# Minibinder design against a Roseobacter lipocalin domain protein

The target is a lipocalin/cytosolic fatty-acid binding domain-containing protein from Roseobacter.

Target sequence: MKRLARGLALFLLAACASESVPGFRDTSVPITATTRFSPQSFSGRWQVIAAYPSALFPSCAGQQWFADLDAEPAQLTVRCGSSGVYEVPVAVDARGVLQLESAELNRPARAFWVMWMDEEARTAVVGTPGGELGWILNRDRALRPDRLEAAREIMAFNGYDVTRLQRAEP

Starting binder: NEELREILKILLEMAKIVYEMMRIVQEQMEKNGGGSDEELQKIYQILQEMYFILAVMIHKVASMIANG

Predicted structure:
């Protein structure tokens, strides 16, 4: 009984480990990038307002991003309150795709698409082509409900299942 | 902002319809042995162009809501 139960557990773990990373978007829907992108406009501090739960990327209360896309090399820094700092070089193209140089991520999950950013660069929506990750970012911690709903609609337009999007804890 | 939200809803519904048409054309091309059907490929390209025009409009309206 214990040997059979242990064998079943190992088989289930192997099956879970052999699956591709679960995605939160319908990948048959085309992913789109923001129409107005510049390294300067995305650079600076972002509060994580909402995110998909994933083990592929840091998740924590009060998560902030700091993008320094004018630097050589360009950098993305993620802070999880007092719990740590994650810093990674990025390559940025003119469309607003950030290619993270991280060995810990699968290659599809290392392409962070700025799918939408408003004209004042106050709110942004970021995703990955495989849908493994996704975020709503805002310069301030507070985000008007109608702006949040517009951002959620952009996630959905890019094929994401917004019912699985979670509000980030302050 | 009520008008902008209604416009966004309409644009999203239009994009969904165009996407569904793209899926139908793609399925028909697969039934016809892949990408050998020139007329279906032309239709698919037109639908893709319509979809990305709608995406530009959707992104713009979302920005207007965010700035209001």
């Amino acid at each position: 009984m214990k040997r059979l139960a242990r064998g079943l557990a190992l088989f289930l773990l192997a099956a879970c480990a052999s699956e591709s990373v679960p995605g939160f978007r319908d990948t048959s829907v085309p992913i789109t990038a923001t129409t107005r992108f510049s390294p300067q406009s995305f650079s600076g501090r972002w509060q994580v307002i909402a995110a998909y739960p994933s083990a592929l990327f840091p998740s924590c209360a009060g998560q902030q991003w700091f993008a320094d896309l004018d630097a050589e090399p360009a950098q993305l820094t993620v802070r999880c309150g007092s719990s740590g700092v994650y810093e990674v070089p990025v390559a940025v193209d003119a469309r607003g795709v950030l290619q993270l140089e991280s060995a810990e991520l699968n290659r599809p999950a290392r392409a962070f698409w700025v799918m939408w950013m408003d004209e004042e660069a106050r709110t942004a929506v970021v995703g990955t082509p495989g849908g493994e990750l996704g975020w709503i970012l805002n310069r301030d911690r507070a985000l008007r409900p109608d702006r949040l709903e517009a951002a959620r609609e952009i996630m959905a337009f890019n094929g994401y299942d917004v019912t699985r999007l979670q509000r980030a804890e302050p | 902002n009520e008008e902008l939200r209604e416009i966004l809803k309409i644009l999203l519904e239009m994009a969904k319809i165009v996407y569904e048409m793209m899926r139908i054309v793609q399925e028909q091309m697969e039934k016809n042995g892949g990408g050998s059907d020139e007329e279906l490929q032309k239709i698919y390209q037109i639908l893709q162009e319509m979809y990305f025009i709608l995406a530009v409009m959707i992104h713009k309206v979302a920005s207007m809501i965010a700035n209001g």

Every structure and outcome here is a computational model's view of the interface, not a laboratory measurement.

## The helix ends and the target's acidic patches

The first step puts lysine in place of the binder's Arg5 and glutamate in place of Lys31. This mutant should bind more avidly than the starting design. On the first helix, Arg5 only grazes the target's Asp146, whereas lysine forms a salt bridge with its Glu149. Position 31 makes no lasting contact either way, and binder Ala66 gains a backbone hydrogen bond to target Arg144. The charge pair may explain the gain, though neither swap is tested alone. Both carry forward into the parent sequence, the best design so far.

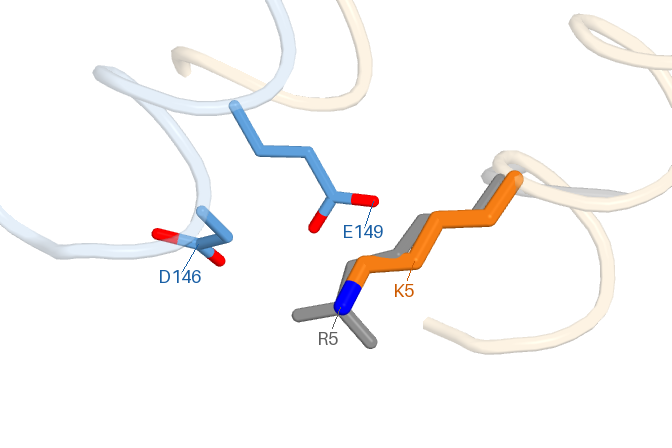
Lysine in place of Arg5 near target Asp146 and Glu149, with the old side chain gray, the new one orange and target residues blue. Dashes in these pictures mark polar contacts in a single prediction; the description keeps to bonds found in a majority of the models.

Tryptophan in place of Leu8, with asparagine in place of Ser63, seems to hurt predicted binding badly. In the parent, Leu8 rests against target Glu153, while Ser63, on the second helix, hydrogen-bonds to target Trp116 and touches Asp118. The variant has no reliable placement, and either larger side chain could be crowding the interface.

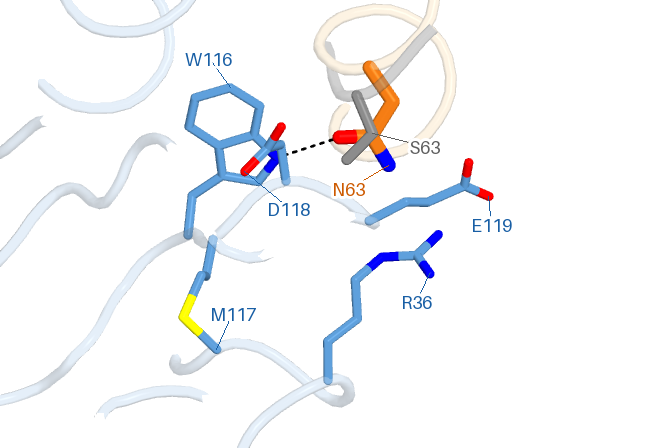
Asparagine in place of Ser63, near target Trp116, Asp118 and Glu119.

Phenylalanine in place of Leu12, valine in place of Ile65 and tyrosine in place of Asn67 may render the binder far less potent. Leu12 lies against target Glu153 and Phe157, Ile65's backbone bonds to Arg144, and Asn67 brushes the acidic loop around Glu119. No convincing complex emerges. The added rings may fit poorly, but blame cannot be assigned.

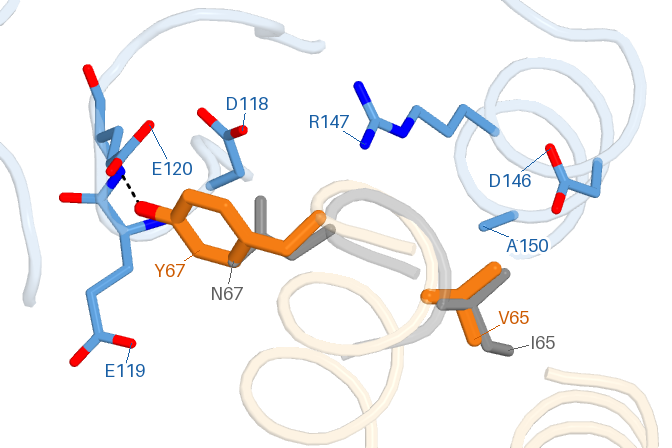
Tyrosine in place of Asn67 and valine in place of Ile65, near target Glu119, Arg147 and Ala150.

Glutamate in place of Lys60 brings essentially no predicted change from the parent sequence. Lysine pairs with target Glu119, and glutamate pairs with target Arg36 instead. With both charges within reach, one salt bridge apparently substitutes for the other. Lys60 stays.

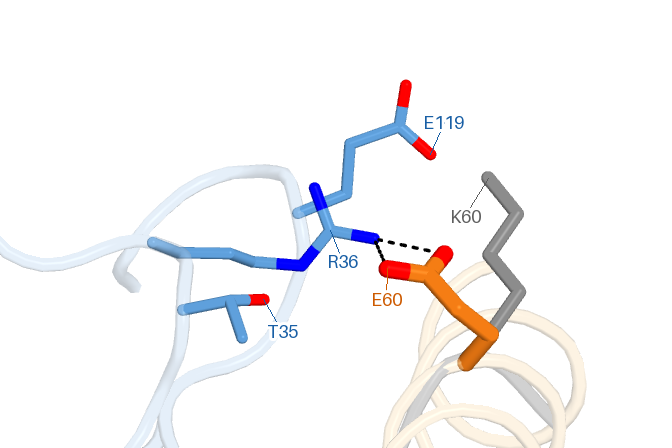
Glutamate in place of Lys60, near target Arg36 and Glu119.

## The Ser28 loop, Phe157 and Trp116

Consider histidine in place of Tyr19 with valine in place of Ile58. The pair leaves predicted binding about the same. Tyr19, on the first helix, hydrogen-bonds to target Ser28 and covers the loop through Pro30. Histidine bonds to Ser28's backbone and keeps Val29 but loses Pro30. Valine still meets target Phe157, while binder Ser63 slips off Asp118. The pair is not adopted.

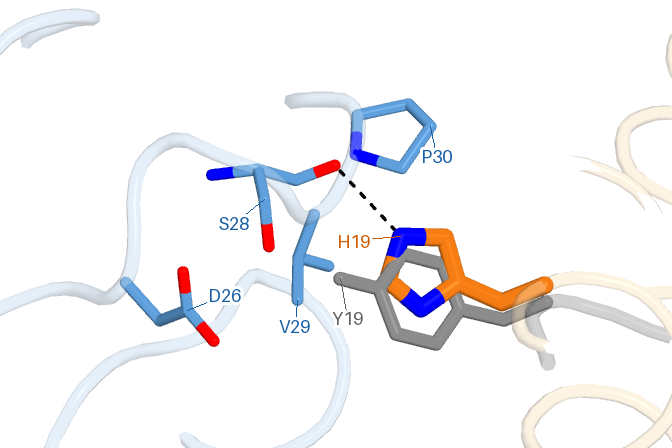
Histidine in place of Tyr19, near target Ser28, Val29 and Pro30.

With valine in place of Ile58, asparagine in place of His59 and valine in place of Ala66, the modelled interaction is greatly weakened. His59 normally hydrogen-bonds to target Thr32 and both packs against Trp116 and makes a backbone bond with it. Ala66 nestles against target Trp116 and Arg147. The variant finds no dependable position, and since Val58 was tolerated in the previous step, suspicion falls on the other swaps.

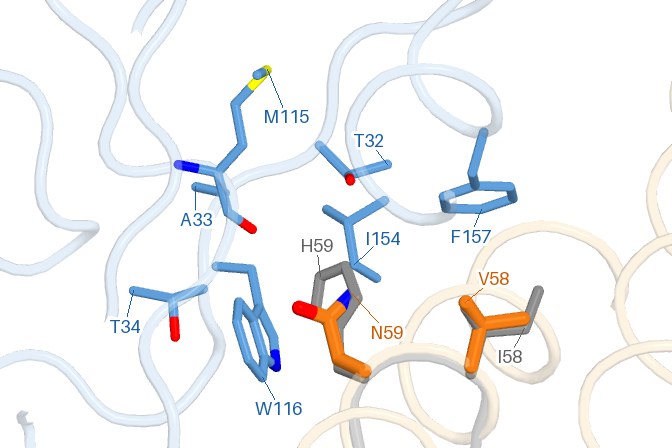
Asparagine in place of His59 and valine in place of Ile58, overlaid on the earlier pose near target Thr32, Trp116 and Phe157.

The mutant with glutamine in place of Tyr19 and phenylalanine in place of Tyr51 should bind far less avidly than the parent sequence. Tyr51, on the second helix, bridges target Pro30 and Phe157, so both swaps alter residues touching the Ser28 loop. The model cannot place this binder with confidence, and this step cannot separate the causes.

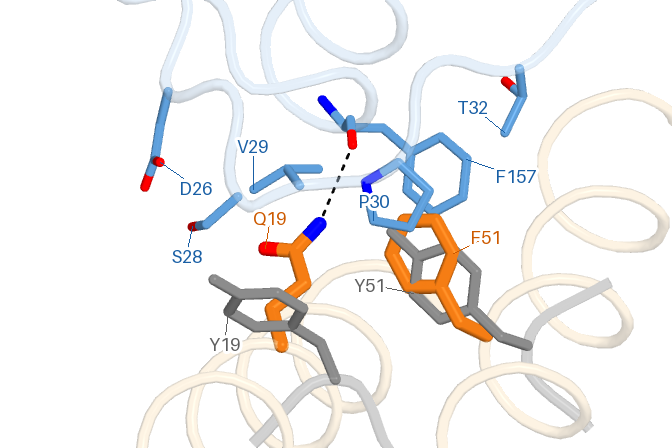
Glutamine in place of Tyr19 and phenylalanine in place of Tyr51, near target Ser28, Pro30 and Phe157.

Histidine in place of Lys5, with methionine in place of Tyr51, seems to hurt predicted binding. The binder sits differently, and neither new residue keeps a stable contact. Mostly uncharged histidine is a poor substitute in the salt bridge to target Glu149, and flexible methionine may lack the flat face that suits Pro30 and Phe157.

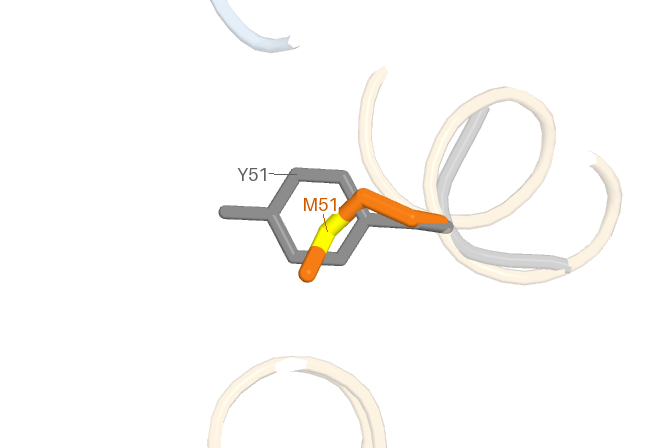
Methionine in place of Tyr51, with the old binder overlaid on the new pose and no target residue close enough to draw.

Phenylalanine in place of Tyr19 and asparagine in place of Tyr51 may leave the binder much less potent. No trustworthy pose results. Position 19 loses the hydroxyl available to target Ser28, and position 51 loses the ring against Pro30 and Phe157. Either loss could matter.

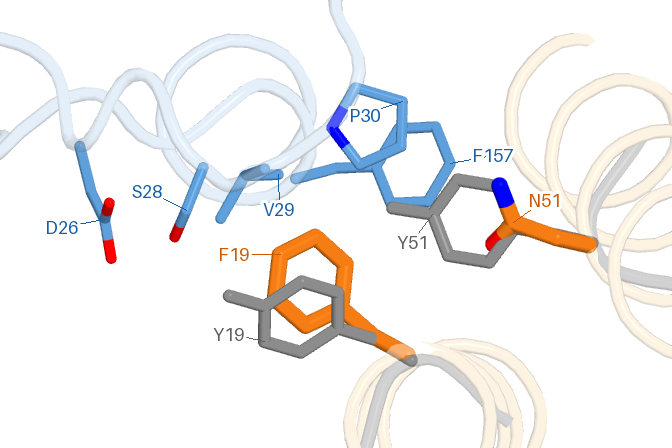
Phenylalanine in place of Tyr19 and asparagine in place of Tyr51, overlaid on the earlier pose near target Ser28, Pro30 and Phe157.

Valine in place of Leu12 and glutamate in place of Ala55 amount to little predicted change. Both positions still touch target Phe157, with valine trading Glu153 for Ala156 and glutamate also reaching Thr32. Binder Lys9 gains a salt bridge to Glu149 and Asn67 a hydrogen bond to Glu119, but His59 loses its bonds to Thr32 and Trp116. Gains and losses appear to cancel, and the parent stands.

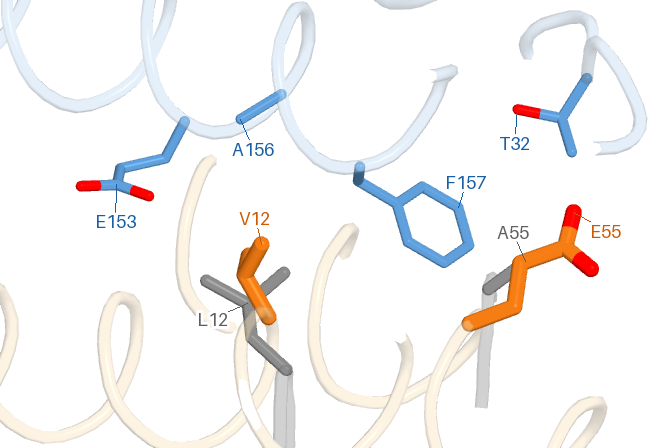
Valine in place of Leu12 and glutamate in place of Ala55, near target Thr32, Ala156 and Phe157.

Now take phenylalanine in place of Tyr51 alone. It is predicted to hurt binding severely, leaving no credible complex. Only a hydroxyl is removed, yet the tyrosine shows just packing against target Pro30 and Phe157, so the contacts do not explain the loss. This swap could by itself account for the earlier result with Gln19.

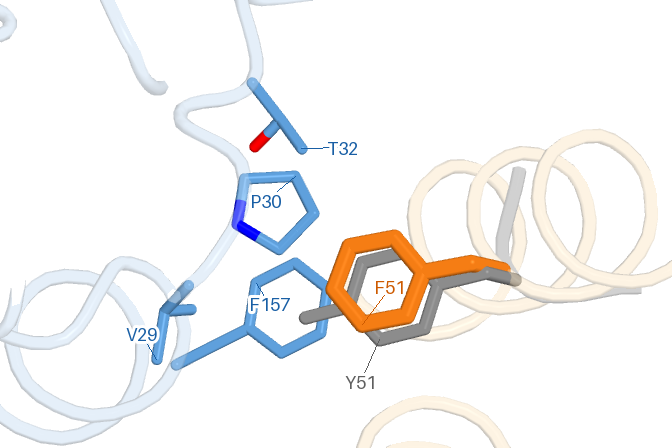
Phenylalanine in place of Tyr51, near target Pro30, Thr32 and Phe157.

In the variant with phenylalanine in place of His59, the computed interaction is sharply weakened. The binder no longer docks convincingly. Phenylalanine offers a ring to target Trp116 but is larger and has no nitrogen to bond with Thr32, suggesting that this site prefers a compact, polar ring.

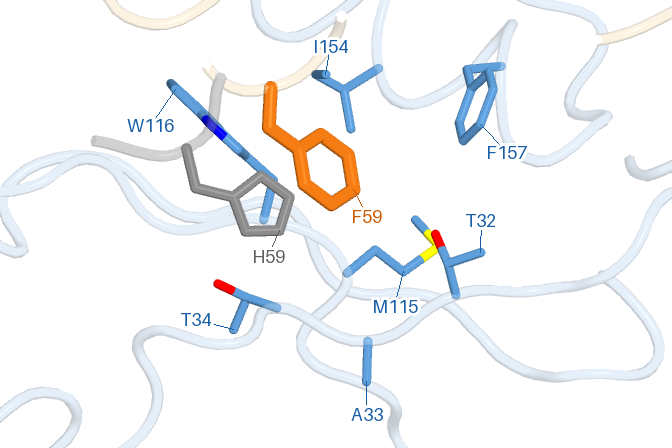
Phenylalanine in place of His59, near target Thr32, Met115 and Trp116.

The mutant with only histidine in place of Tyr19 should bind more avidly than the parent sequence. The smaller ring bonds to the backbone of target Ser28 and rests on Val29, giving up Pro30. That backbone bond may suit the loop better, and the earlier neutral pairing hints that Val58 offset the benefit. His19 carries forward.

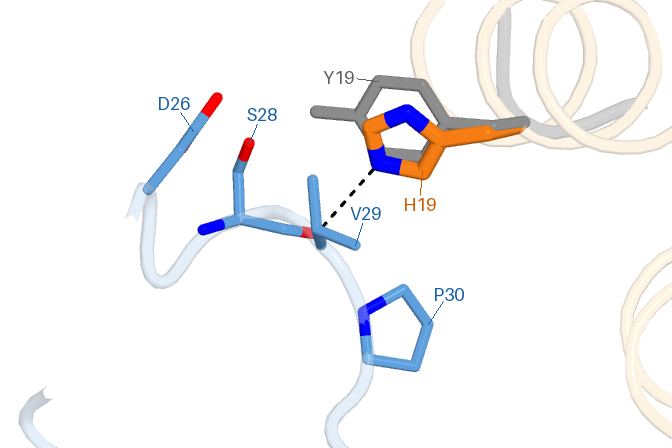
Histidine in place of Tyr19, near target Asp26, Ser28 and Val29.

## The interface rim and surrounding surface

Methionine in place of Arg23, alanine in place of Ser63 and aspartate in place of Asn67 together seem to help predicted binding. Arg23 has no regular partner, whereas methionine lies against target Ser28. Alanine gives up serine's hydrogen bond to Trp116 and only skims the surface. Aspartate forms a salt bridge with target Arg147, despite like charges nearby at Asp118 and Glu119. No swap can take sole credit, and all three join the parent sequence.

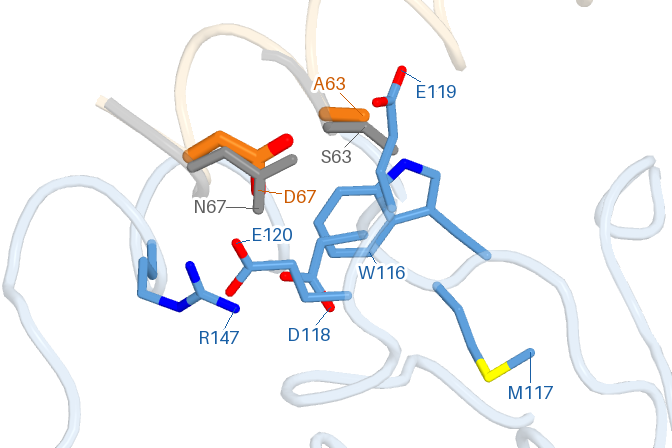
Aspartate in place of Asn67 and alanine in place of Ser63, near target Trp116, Asp118, Glu119 and Arg147.

Threonine in place of Ile17 and isoleucine in place of Met29 may leave the binder about equally potent. Neither first-helix position engages the target, before or after. Binder Asp67 loses its bridge to Arg147 at no evident cost, and the parent is retained.

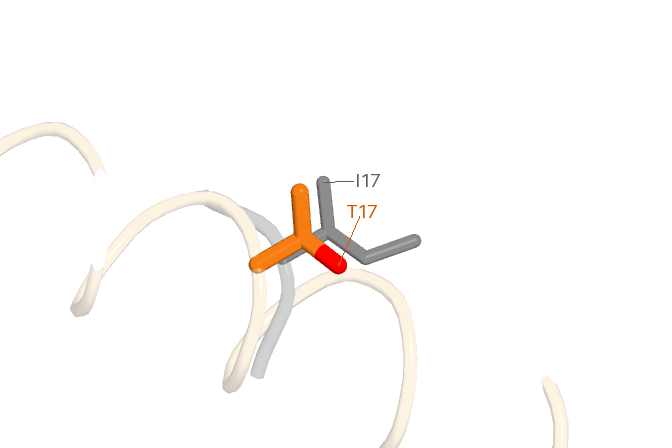
Threonine in place of Ile17, with no target residue close enough to draw.

Alanine in place of Lys5, leucine in place of Ala62 and glutamate in place of Ala66 bring a large predicted regression. In this parent, Lys5 pairs with target Asp146, Ala62 fits against Trp116 and Ile154, and Ala66 against Trp116 and Arg147. The variant has no reliable pose, plausibly because it removes a salt bridge and adds bulk where the helix lies close to the target.

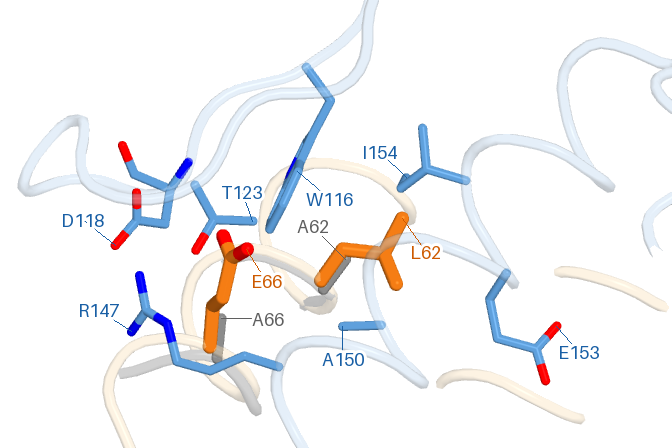
Glutamate in place of Ala66 and leucine in place of Ala62, overlaid on the earlier pose near target Trp116, Arg147 and Ile154.

Next comes lysine in place of Glu27, which scarcely changes predicted binding. Neither charge finds a steady partner on the target, although the bridge from binder Asp67 to Arg147 again disappears. Glu27 stays.

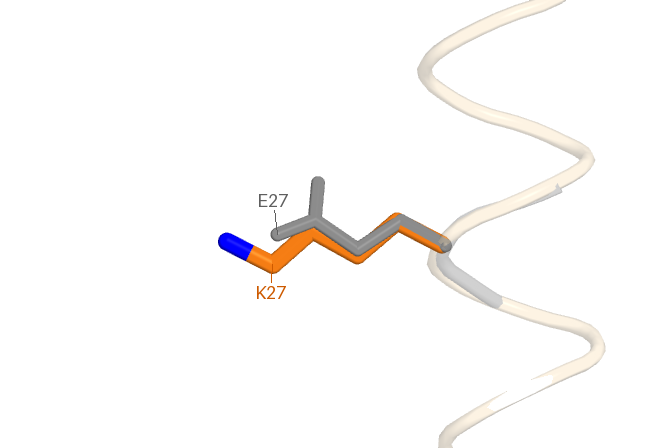
Lysine in place of Glu27, with the old binder overlaid on the new pose and no target residue close enough to draw.

With glutamate in place of Lys42 and lysine in place of Met57, the modelled interaction is much weakened, and the binder's placement becomes uncertain. Neither original residue holds the target, so contacts offer no explanation. A charge replacing methionine might disturb packing between the binder's helices, but that is conjecture.

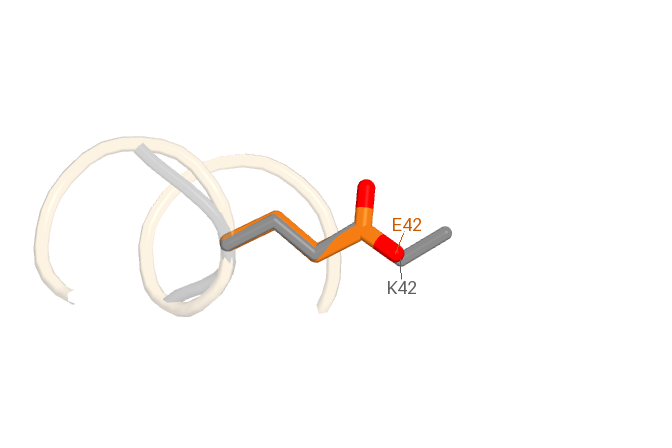
Glutamate in place of Lys42, overlaid on the earlier pose with no target residue close enough to draw.

The mutant with arginine in place of Lys9, methionine in place of Gln28 and isoleucine in place of Met50 should bind much as the parent sequence does. None of these positions makes a persistent contact in either form. Binder Asp67's bridge again lapses, suggesting it is marginal. The swaps are not kept.

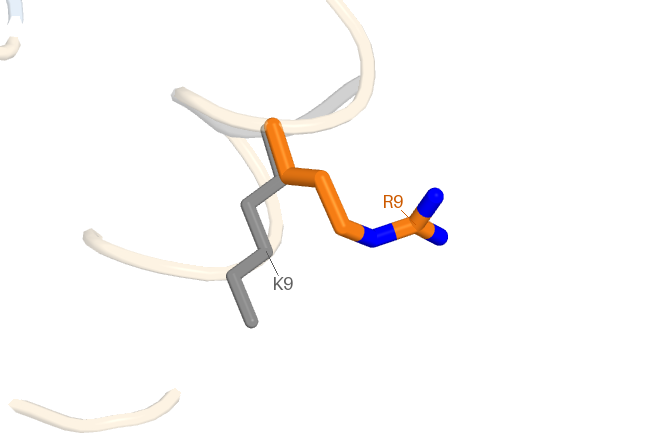
Arginine in place of Lys9, with no target residue close enough to draw.

## The interface as a whole

The best design carries Lys5, His19, Met23, Glu31, Ala63 and Asp67. It has a confidently modelled interface and is predicted to bind far better than the starting binder.

Final binder: NEELKEILKILLEMAKIVHEMMMIVQEQMEENGGGSDEELQKIYQILQEMYFILAVMIHKVAAMIADG

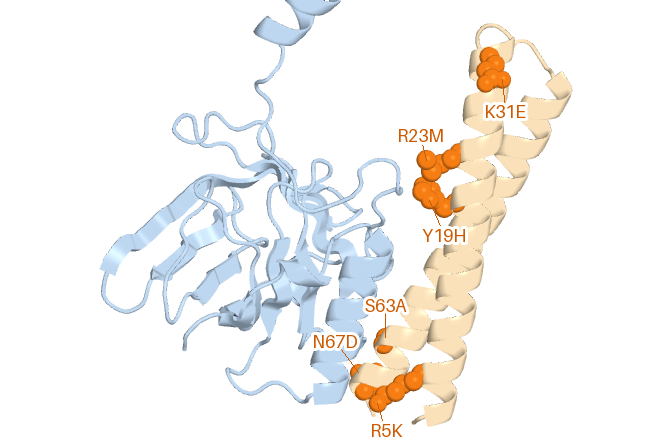
The final complex, with the target pale blue, the binder pale orange and side chains that differ from the start as orange spheres.

The predictions favor a nonpolar cradle for target Phe157, made of binder Leu12, Ala15, Tyr51, Ala55 and Ile58, with some latitude at 12 and 55. They favor tyrosine specifically at 51 and histidine at 59, between target Thr32 and Trp116. Phenylalanine alone at either position is heavily penalized.

At the edges, they favor histidine at binder position 19 for the Ser28 loop. With less certainty, they favor lysine at 5 facing target Asp146 and Glu149, and the combination of Met23, Ala63 and Asp67. Position 60 accepts either charge. Small side chains look safest at 62, 63 and 66, beside target Trp116, while added bulk there, large rings at 8 and 12, and the pairing of Glu42 with Lys57 are best avoided, though that evidence comes only from combined swaps.